Researcher: The target is an HTH merR-type domain-containing protein from Chloroflexota: MKIQDVAARTKLSIHTLRYYEGLGLIVPVARAGNGHRIYSEYDVERIVFVSRLRAMGMPITTIQRYMQLAQQGDATVTERLQILERHEVVVMQHLQEFQNHLALIRRKIAHYRELFHANLMAEDDVEEPTAPIGTVET

The starting nanobody, numbered sequentially along its chain, is: QVQLVESGGGLVQAGGSLRLSCAASGITVSDNPMAWYRQDPGKQRALVARIERDGSTEYDDSVKGRFTISRDNAKNTVHLQMNSLKPEDTAVYYCNAGRIRTLTQYWGQGTQVTVSS

The predicted pose of the binder on its target:
């Protein structure tokens, strides 16, 4: 398939695809007679995987090492597993940090809802209540 | 355990033909992309020909019209028919399989092709 088809399928820019090739994250891409890159099914699956590792914050050099090991067959499965296990710890830490952020913002929202309610009760004898600040969507 | 075993290399005169074979075990050639690569001394391996799961083929420009990649699903074997051989085709040729499910590549030991003028 051509680079435009790969970009559509992976939702990556053509610039990003060429960047990954230059880093050696994908095997050499065959070219058509007009000089355009031709991608295999294997290349597409590698690109999707690399993109997911990038999205979860894996450093490029670690991804390079992982993909180099994958080229060496099953002898490297243990080292590849260890790379993923170490990064699992990082992702779990980020999840916990975001859970803490969520708890903080929920406490602030509760405070403002209480303040709004208290102001509404104080103004109930005189004027219409003000609109609530809003709801949190998750 | 995945194994790829190449055969069919050797010495041949320019204009001659060779048929390389790759017998696969532990991986199904119809379920995964298969390829032939070449390696020149001091260089990285370069793609020569690839066959995808759907049977579509891709070739390096230097071998188009002269080389044909094919597979025999019953024997779990991949072939490279090399016709009109040139001295420039002299290299070590490697069979390659890309297991899609694990993104793992497998390589054979390589077979020498030597084309004399």
């Amino acid at each position: 398939m051509k680079i435009q088809d790969v970009a559509a399928r992976t939702k990556l820019s053509i610039h990003t695809l060429r960047y990954y090739e230059g880093l050696g994250l994908i095997v050499p891409v065959a070219r058509a007679g007009n000089g355009h890159r031709i991608y295999s099914e294997y290349d597409v699956e590698r690109i999707v995987f690399v993109s997911r590792l990038r999205a979860m914050g894996m450093p490029i050099t670690t991804i390079q090492r992982y993909m180099q090991l994958a080229q060496q067959g099953d002898a490297t499965v243990t080292e590849r597993l260890q790379i993923l296990e170490r990064h699992e710890v990082v992702v779990m830490q980020h999840l916990q940090e975001f859970q803490n952020h969520l708890a903080l913002i929920r406490r602030k929202i509760a405070h403002y809802r209480e303040l709004f309610h208290a102001n509404l009760m104080a103004e109930d004898d005189v004027e219409e209540p003000t609109a609530p600040i809003g709801t949190v969507e998750t | 355990q995945v194994q790829l075993v190449e055969s069919g290399g050797g010495l041949v005169q320019a204009g001659g033909s060779l048929r390389l074979s790759c017998a696969a075990s532990g991986i199904t050639v119809s379920d995964n992309p298969m390829a032939w690569y070449r390696q020149d001394p001091g260089k990285q391996r370069a793609l020569v020909a690839r066959i995808e799961r759907d049977g579509s083929t891709e070739y390096d420009d230097s071998v188009k019209g002269r080389f044909t990649i094919s597979r025999d699903n019953a024997k779990n074997t991949v072939h490279l028919q090399m016709n009109s051989l040139k001295p420039e085709d002299t290299a070590v040729y490697y069979c390659n399989a890309g297991r899609i499910r694990t993104l793992t590549q497998y390589w054979g030991q390589g077979t020498q092709v030597t084309v004399s003028s």

Where does it sit?

Modeller: Its CDR2 meets the target's I38, S40 and E41, while CDR3 covers Y42, E45, R46, F49 and the region around G73. All structures and outcomes here are computed, not measured.

Researcher: Our reference is always the best design so far. The binder's E52, in CDR2, touches the target's S40 and E41, hydrogen-bonding to E41's backbone despite their like charges. Would E52->K make the complex more or less stable?

Modeller: Far less stable, by prediction, with no reliable placement. Lysine looks complementary to E41, but may crowd positive charge beside the binder's R50 and R53.

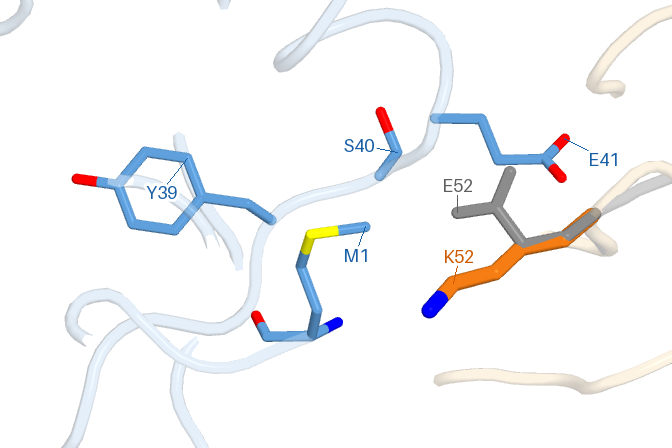
E52->K laid onto the reference pose near target S40 and E41, with the old side chain gray, the new orange and target residues blue. Only one of the repeated predictions is pictured each time, with dashes for its possible hydrogen bonds; the text follows the consensus of the predictions, so the two can differ.

Researcher: In CDR3, G98 grazes the target's Y42, while Q105 touches Y42 and Q71 and makes backbone hydrogen bonds with A70 and G73. After G98->M/Q105->A, how well does it bind?

Modeller: Better, the model predicts, making this the reference. M98 rests against target Y42; A105 leaves that ring but keeps its other contacts. The binder's E52 loses its hydrogen bond. Methionine plausibly covers the ring as glycine cannot, though neither change is isolated.

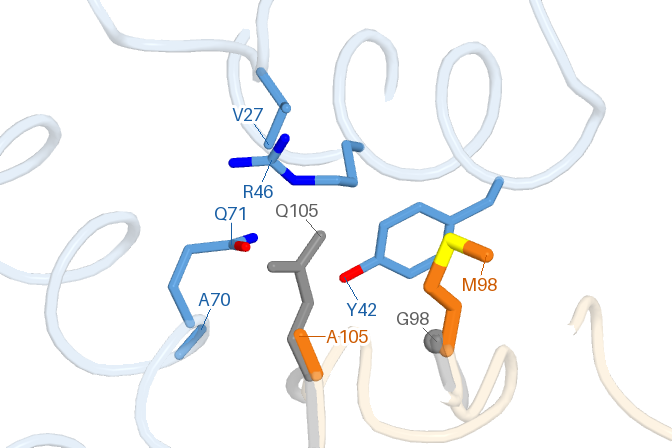
G98->M/Q105->A near target Y42, A70 and Q71.

Researcher: Y59, in CDR2, has no lasting target contact. Does Y59->I tighten or loosen the modelled complex?

Modeller: Neither, appreciably, so Y59 stays. Isoleucine also makes no lasting contact, which probably explains it, although the binder's L47 leaves target A30.

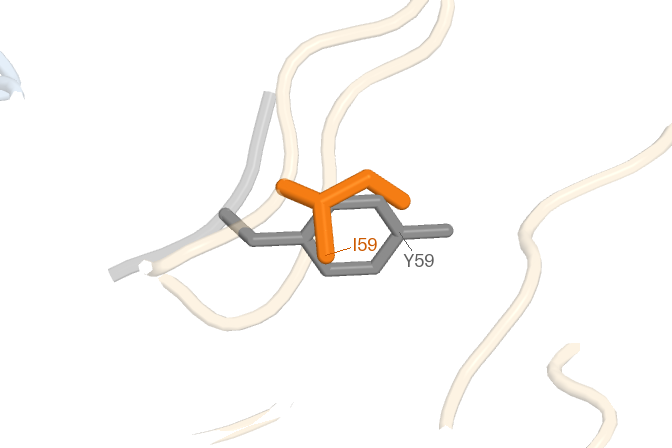
Y59->I, with no target residue close enough to draw.

Researcher: CDR2's E58 brushes the target's I38; CDR3's T104 touches G73 and hydrogen-bonds to R80. With E58->M/T104->W, is binding tightened or loosened?

Modeller: Greatly loosened, by prediction, and the placement is uncertain. Tryptophan may be too bulky against target G73, but methionine could also be responsible.

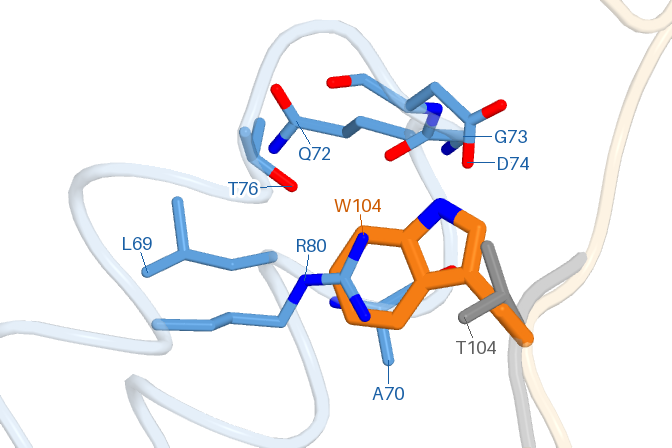
T104->W laid onto the reference pose near target G73 and R80.

Researcher: CDR2's R53 forms a salt bridge with the target's E41. Does R53->N/T104->S, which also alters that threonine, enhance affinity?

Modeller: No, predicted affinity falls sharply, with no dependable pose. Asparagine cannot form the salt bridge and serine offers less surface; either might matter.

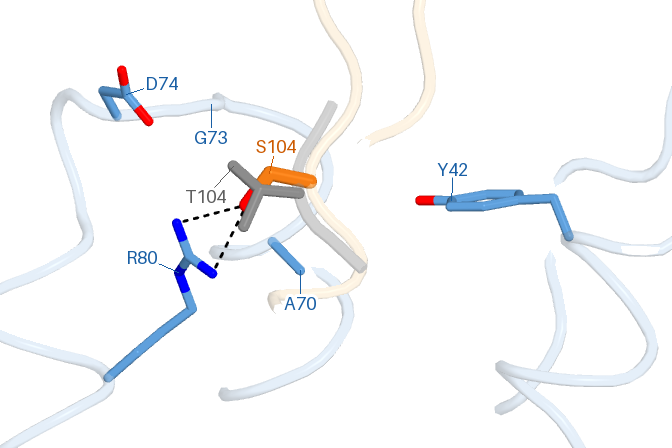
T104->S near target A70, G73 and R80.

Researcher: CDR3's L103 lies against the target's Y42, E45, R46 and F49, its backbone hydrogen-bonding to Y42. Describe how the L103->F mutant binds.

Modeller: More tightly in the model, so it becomes the reference. F103 keeps those contacts and reaches target M67, suggesting the ring fills this partly hydrophobic pocket better. The binder's L47 gains a backbone bond with target R31 and contact with I38, and its R50 bonds to Y39's backbone. Meanwhile, binder T104 releases target R80, and A105 releases A70 and Q71.

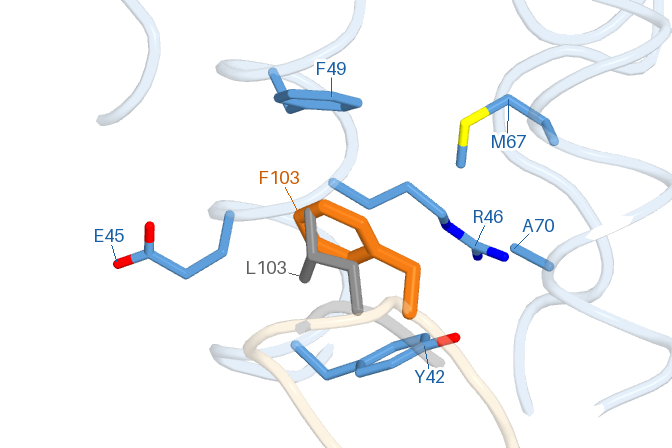
L103->F among target Y42, R46, F49 and M67.

Researcher: The binder's T104 now touches target G73 and hydrogen-bonds to A70's backbone, while A105 makes no steady contact. Would T104->V/A105->Q make the complex more or less stable?

Modeller: More stable, as computed, and both changes enter the reference. V104 retains target G73 without the hydrogen bond, and the restored Q105 touches Y42, though binder I100 leaves E41. Valine preserves threonine's shape and glutamine adds reach; either could account for the gain.

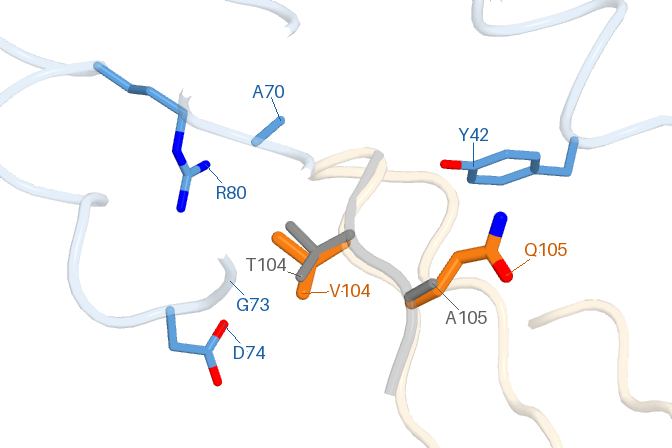
T104->V/A105->Q near target Y42, A70 and G73.

Researcher: The binder's E52 still adjoins target S40 and E41, and CDR3's I100 contacts Y42 and E45. How well does E52->D/I100->W bind?

Modeller: Much less well, by prediction, without a trustworthy pose. Aspartate might fall short, or tryptophan might crowd the target's helix.

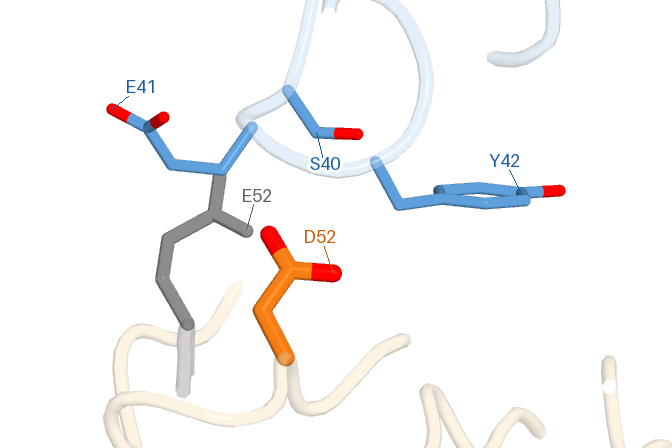
E52->D near target S40, E41 and Y42.

Researcher: CDR2's R50 hydrogen-bonds to the target backbone at I38 and Y39 and, like E52, touches S40. Does R50->S/E52->Y tighten or loosen the complex?

Modeller: It loosens the modelled complex greatly, leaving the placement unsettled. Serine probably cannot reach those backbone groups, and tyrosine may fit poorly.

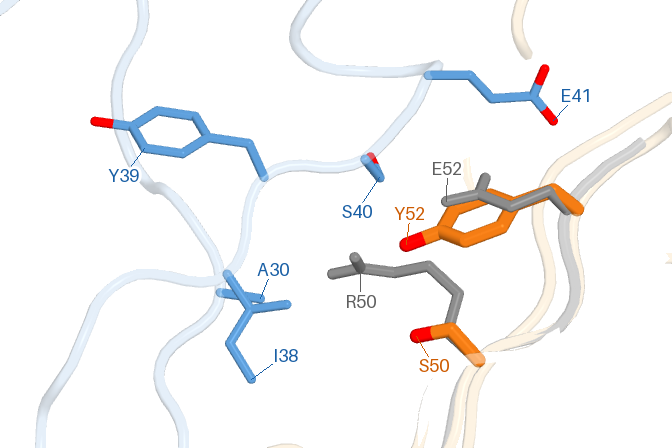
R50->S/E52->Y laid onto the reference pose near target I38, Y39 and S40.

Researcher: The binder's Q105 leans on target Y42. With Q105->E, is binding tightened or loosened?

Modeller: Markedly loosened, the prediction says. E105 still touches target Y42, but the binder's L47 loses R31 and I38. Since the shape hardly changes and alanine is tolerated in earlier references, charge is the likely problem.

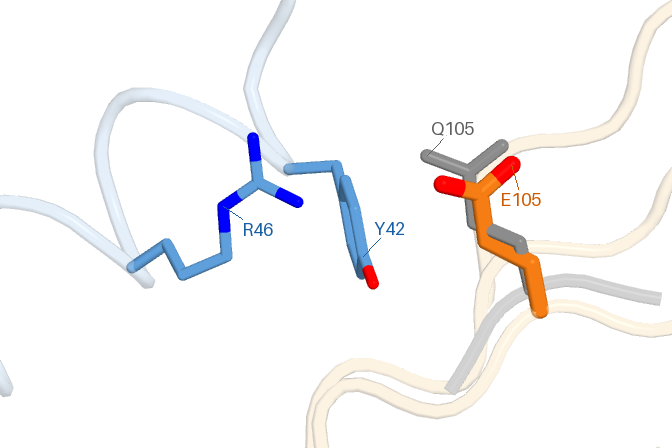
Q105->E near target Y42 and R46.

Researcher: In CDR3, I100 contacts target Y42 and E45, and Y106 touches and hydrogen-bonds to D74. Does I100->V/Y106->R enhance affinity?

Modeller: No, computed affinity is much diminished and the pose is unreliable. Valine offers less surface, and arginine, despite complementing target D74's charge, may not replace tyrosine's ring.

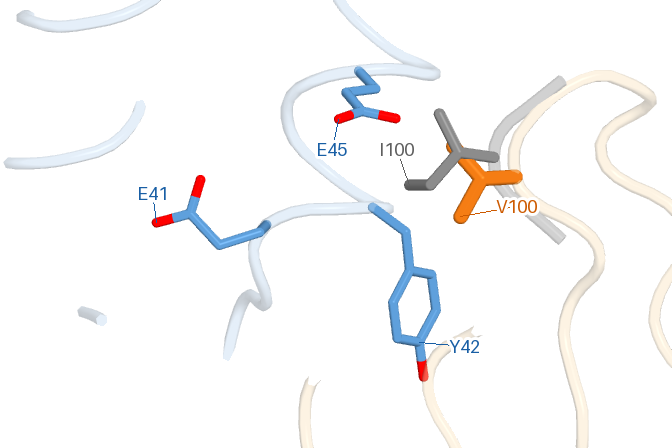
I100->V near target E41, Y42 and E45.

Researcher: CDR3's R99 only skims the target's Y42. Describe how R99->E binds.

Modeller: Far more weakly, in the model. E99 skims it too, but binder E58 loses a hydrogen bond to target M1's backbone, and Y106 sits less snugly on D74. Local contacts explain little; added negative charge may suit this acidic site poorly.

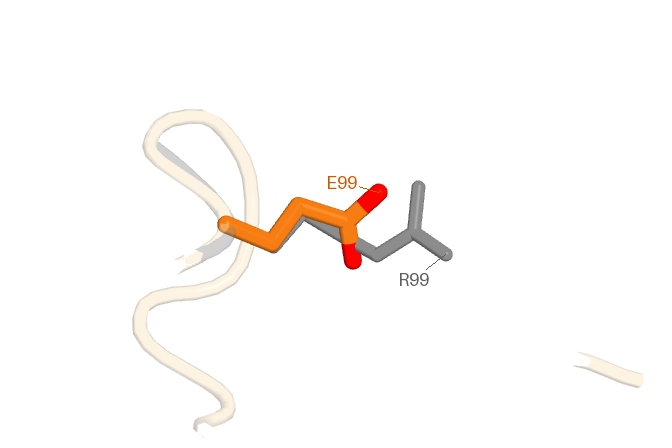
R99->E, with no target residue close enough to draw.

Researcher: The binder's M98 covers target Y42, and F103 occupies the pocket reaching F49 and M67. Would M98->W/F103->Y make the complex more or less stable?

Modeller: Predicted stability drops steeply, and no convincing pose emerges. Tryptophan may be oversized, or tyrosine may bury a hydroxyl without a partner.

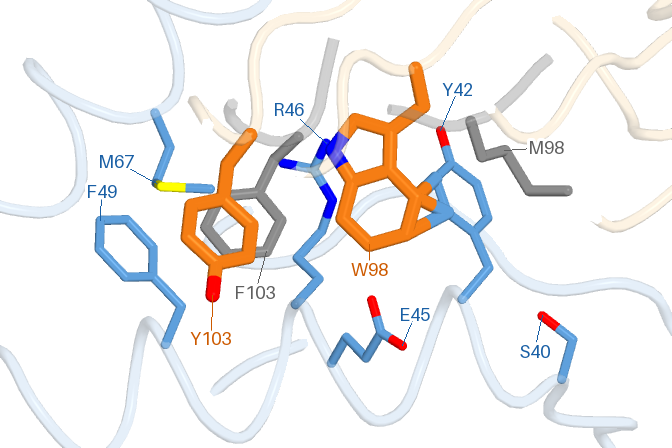
M98->W/F103->Y near target Y42, F49 and M67.

Researcher: The binder's E52 adjoins target S40 and E41, and Y106 bonds to D74. After E52->N/Y106->K, how well does it bind?

Modeller: Much less well, the model suggests. N52 touches only target E41, and K106 has no lasting contact. Binder R50 and E58 lose their bonds to target I38 and M1. Removing the like charge apparently cannot offset these losses.

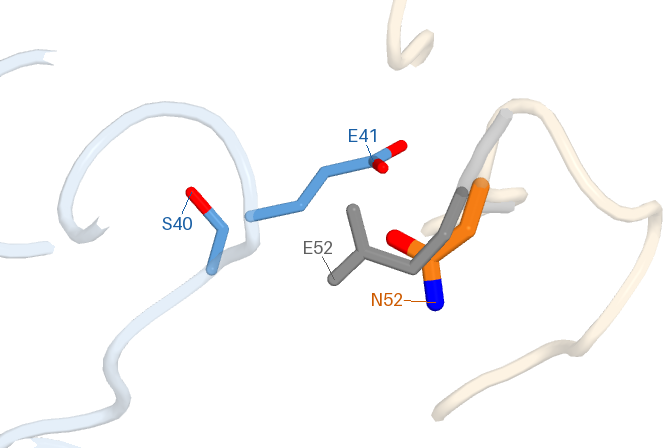
E52->N beside target S40 and E41.

Researcher: CDR3's T102 lightly brushes the target's A70 and R80. Does T102->R tighten or loosen the complex?

Modeller: It loosens the modelled complex. R102 gains a salt bridge with target D74, while binder I100 reaches E41 and V104's backbone bonds to Y42. However, binder Y106 loses its D74 hydrogen bond, R53 its E45 salt bridge, and F103 its side-chain contact with Y42. Arginine may compete with Y106 and shift the loop.

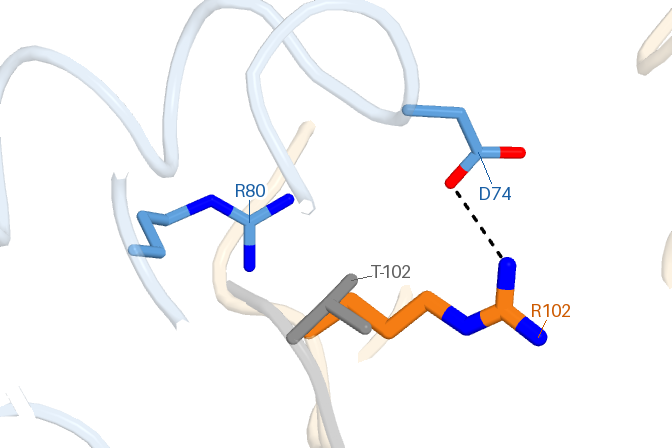
T102->R near target D74 and R80.

Researcher: CDR1's P33 sits against the target's E41, which CDR2's D54 just grazes. With P33->H/D54->Y, is binding tightened or loosened?

Modeller: Strongly loosened, by prediction, with the placement in doubt. Two larger rings could crowd target E41, or losing proline could reshape CDR1.

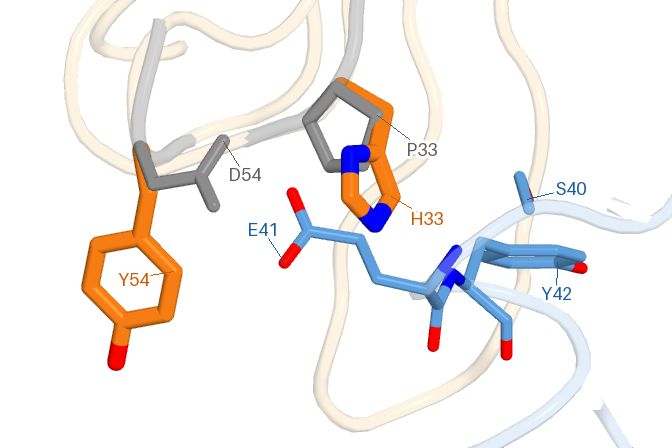
P33->H/D54->Y laid onto the reference pose near target S40, E41 and Y42.

Researcher: Which design is best overall?

Modeller: The one carrying G98->M/L103->F/T104->V, with Q105 restored. Its predicted binding is far better than the start's, with a confidently modelled interface: QVQLVESGGGLVQAGGSLRLSCAASGITVSDNPMAWYRQDPGKQRALVARIERDGSTEYDDSVKGRFTISRDNAKNTVHLQMNSLKPEDTAVYYCNAMRIRTFVQYWGQGTQVTVSS

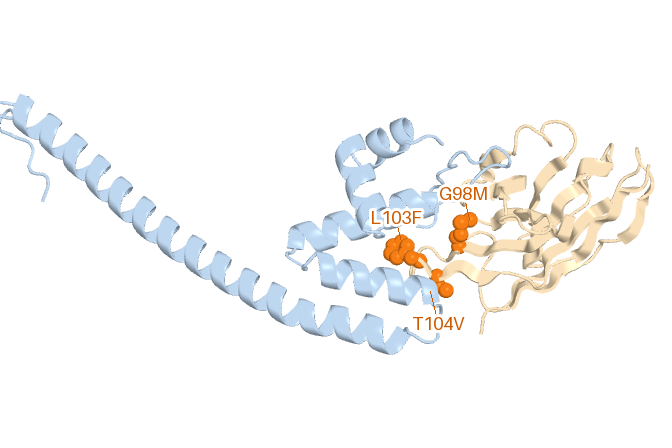
The final complex, target pale blue and binder pale orange, with side chains differing from the start as orange spheres.

Researcher: What does this target want from a binder?

Modeller: The predictions favor hydrophobic cover from CDR3: M98 and I100 against target Y42, and especially F103 in the pocket reaching F49 and M67. They also favor compact V104 at target G73, neutral Q105 at Y42, and Y106's hydroxyl at D74.

Elsewhere, they favor keeping binder R50 for the target's I38 and Y39 backbone, R53 for acidic E41 and E45, and P33 beside E41. Binder L47, E58 and D60 add hydrogen bonds to the target backbone at R31, M1 and G33. Keep the binder's E52 despite its like-charged neighbor, since every mutant replacing it fares much worse.

Avoid glutamate at binder positions 99 and 105, and new salt bridges that cost existing contacts. Be wary of tryptophan at 98, 100 and 104, though that evidence comes only from paired changes.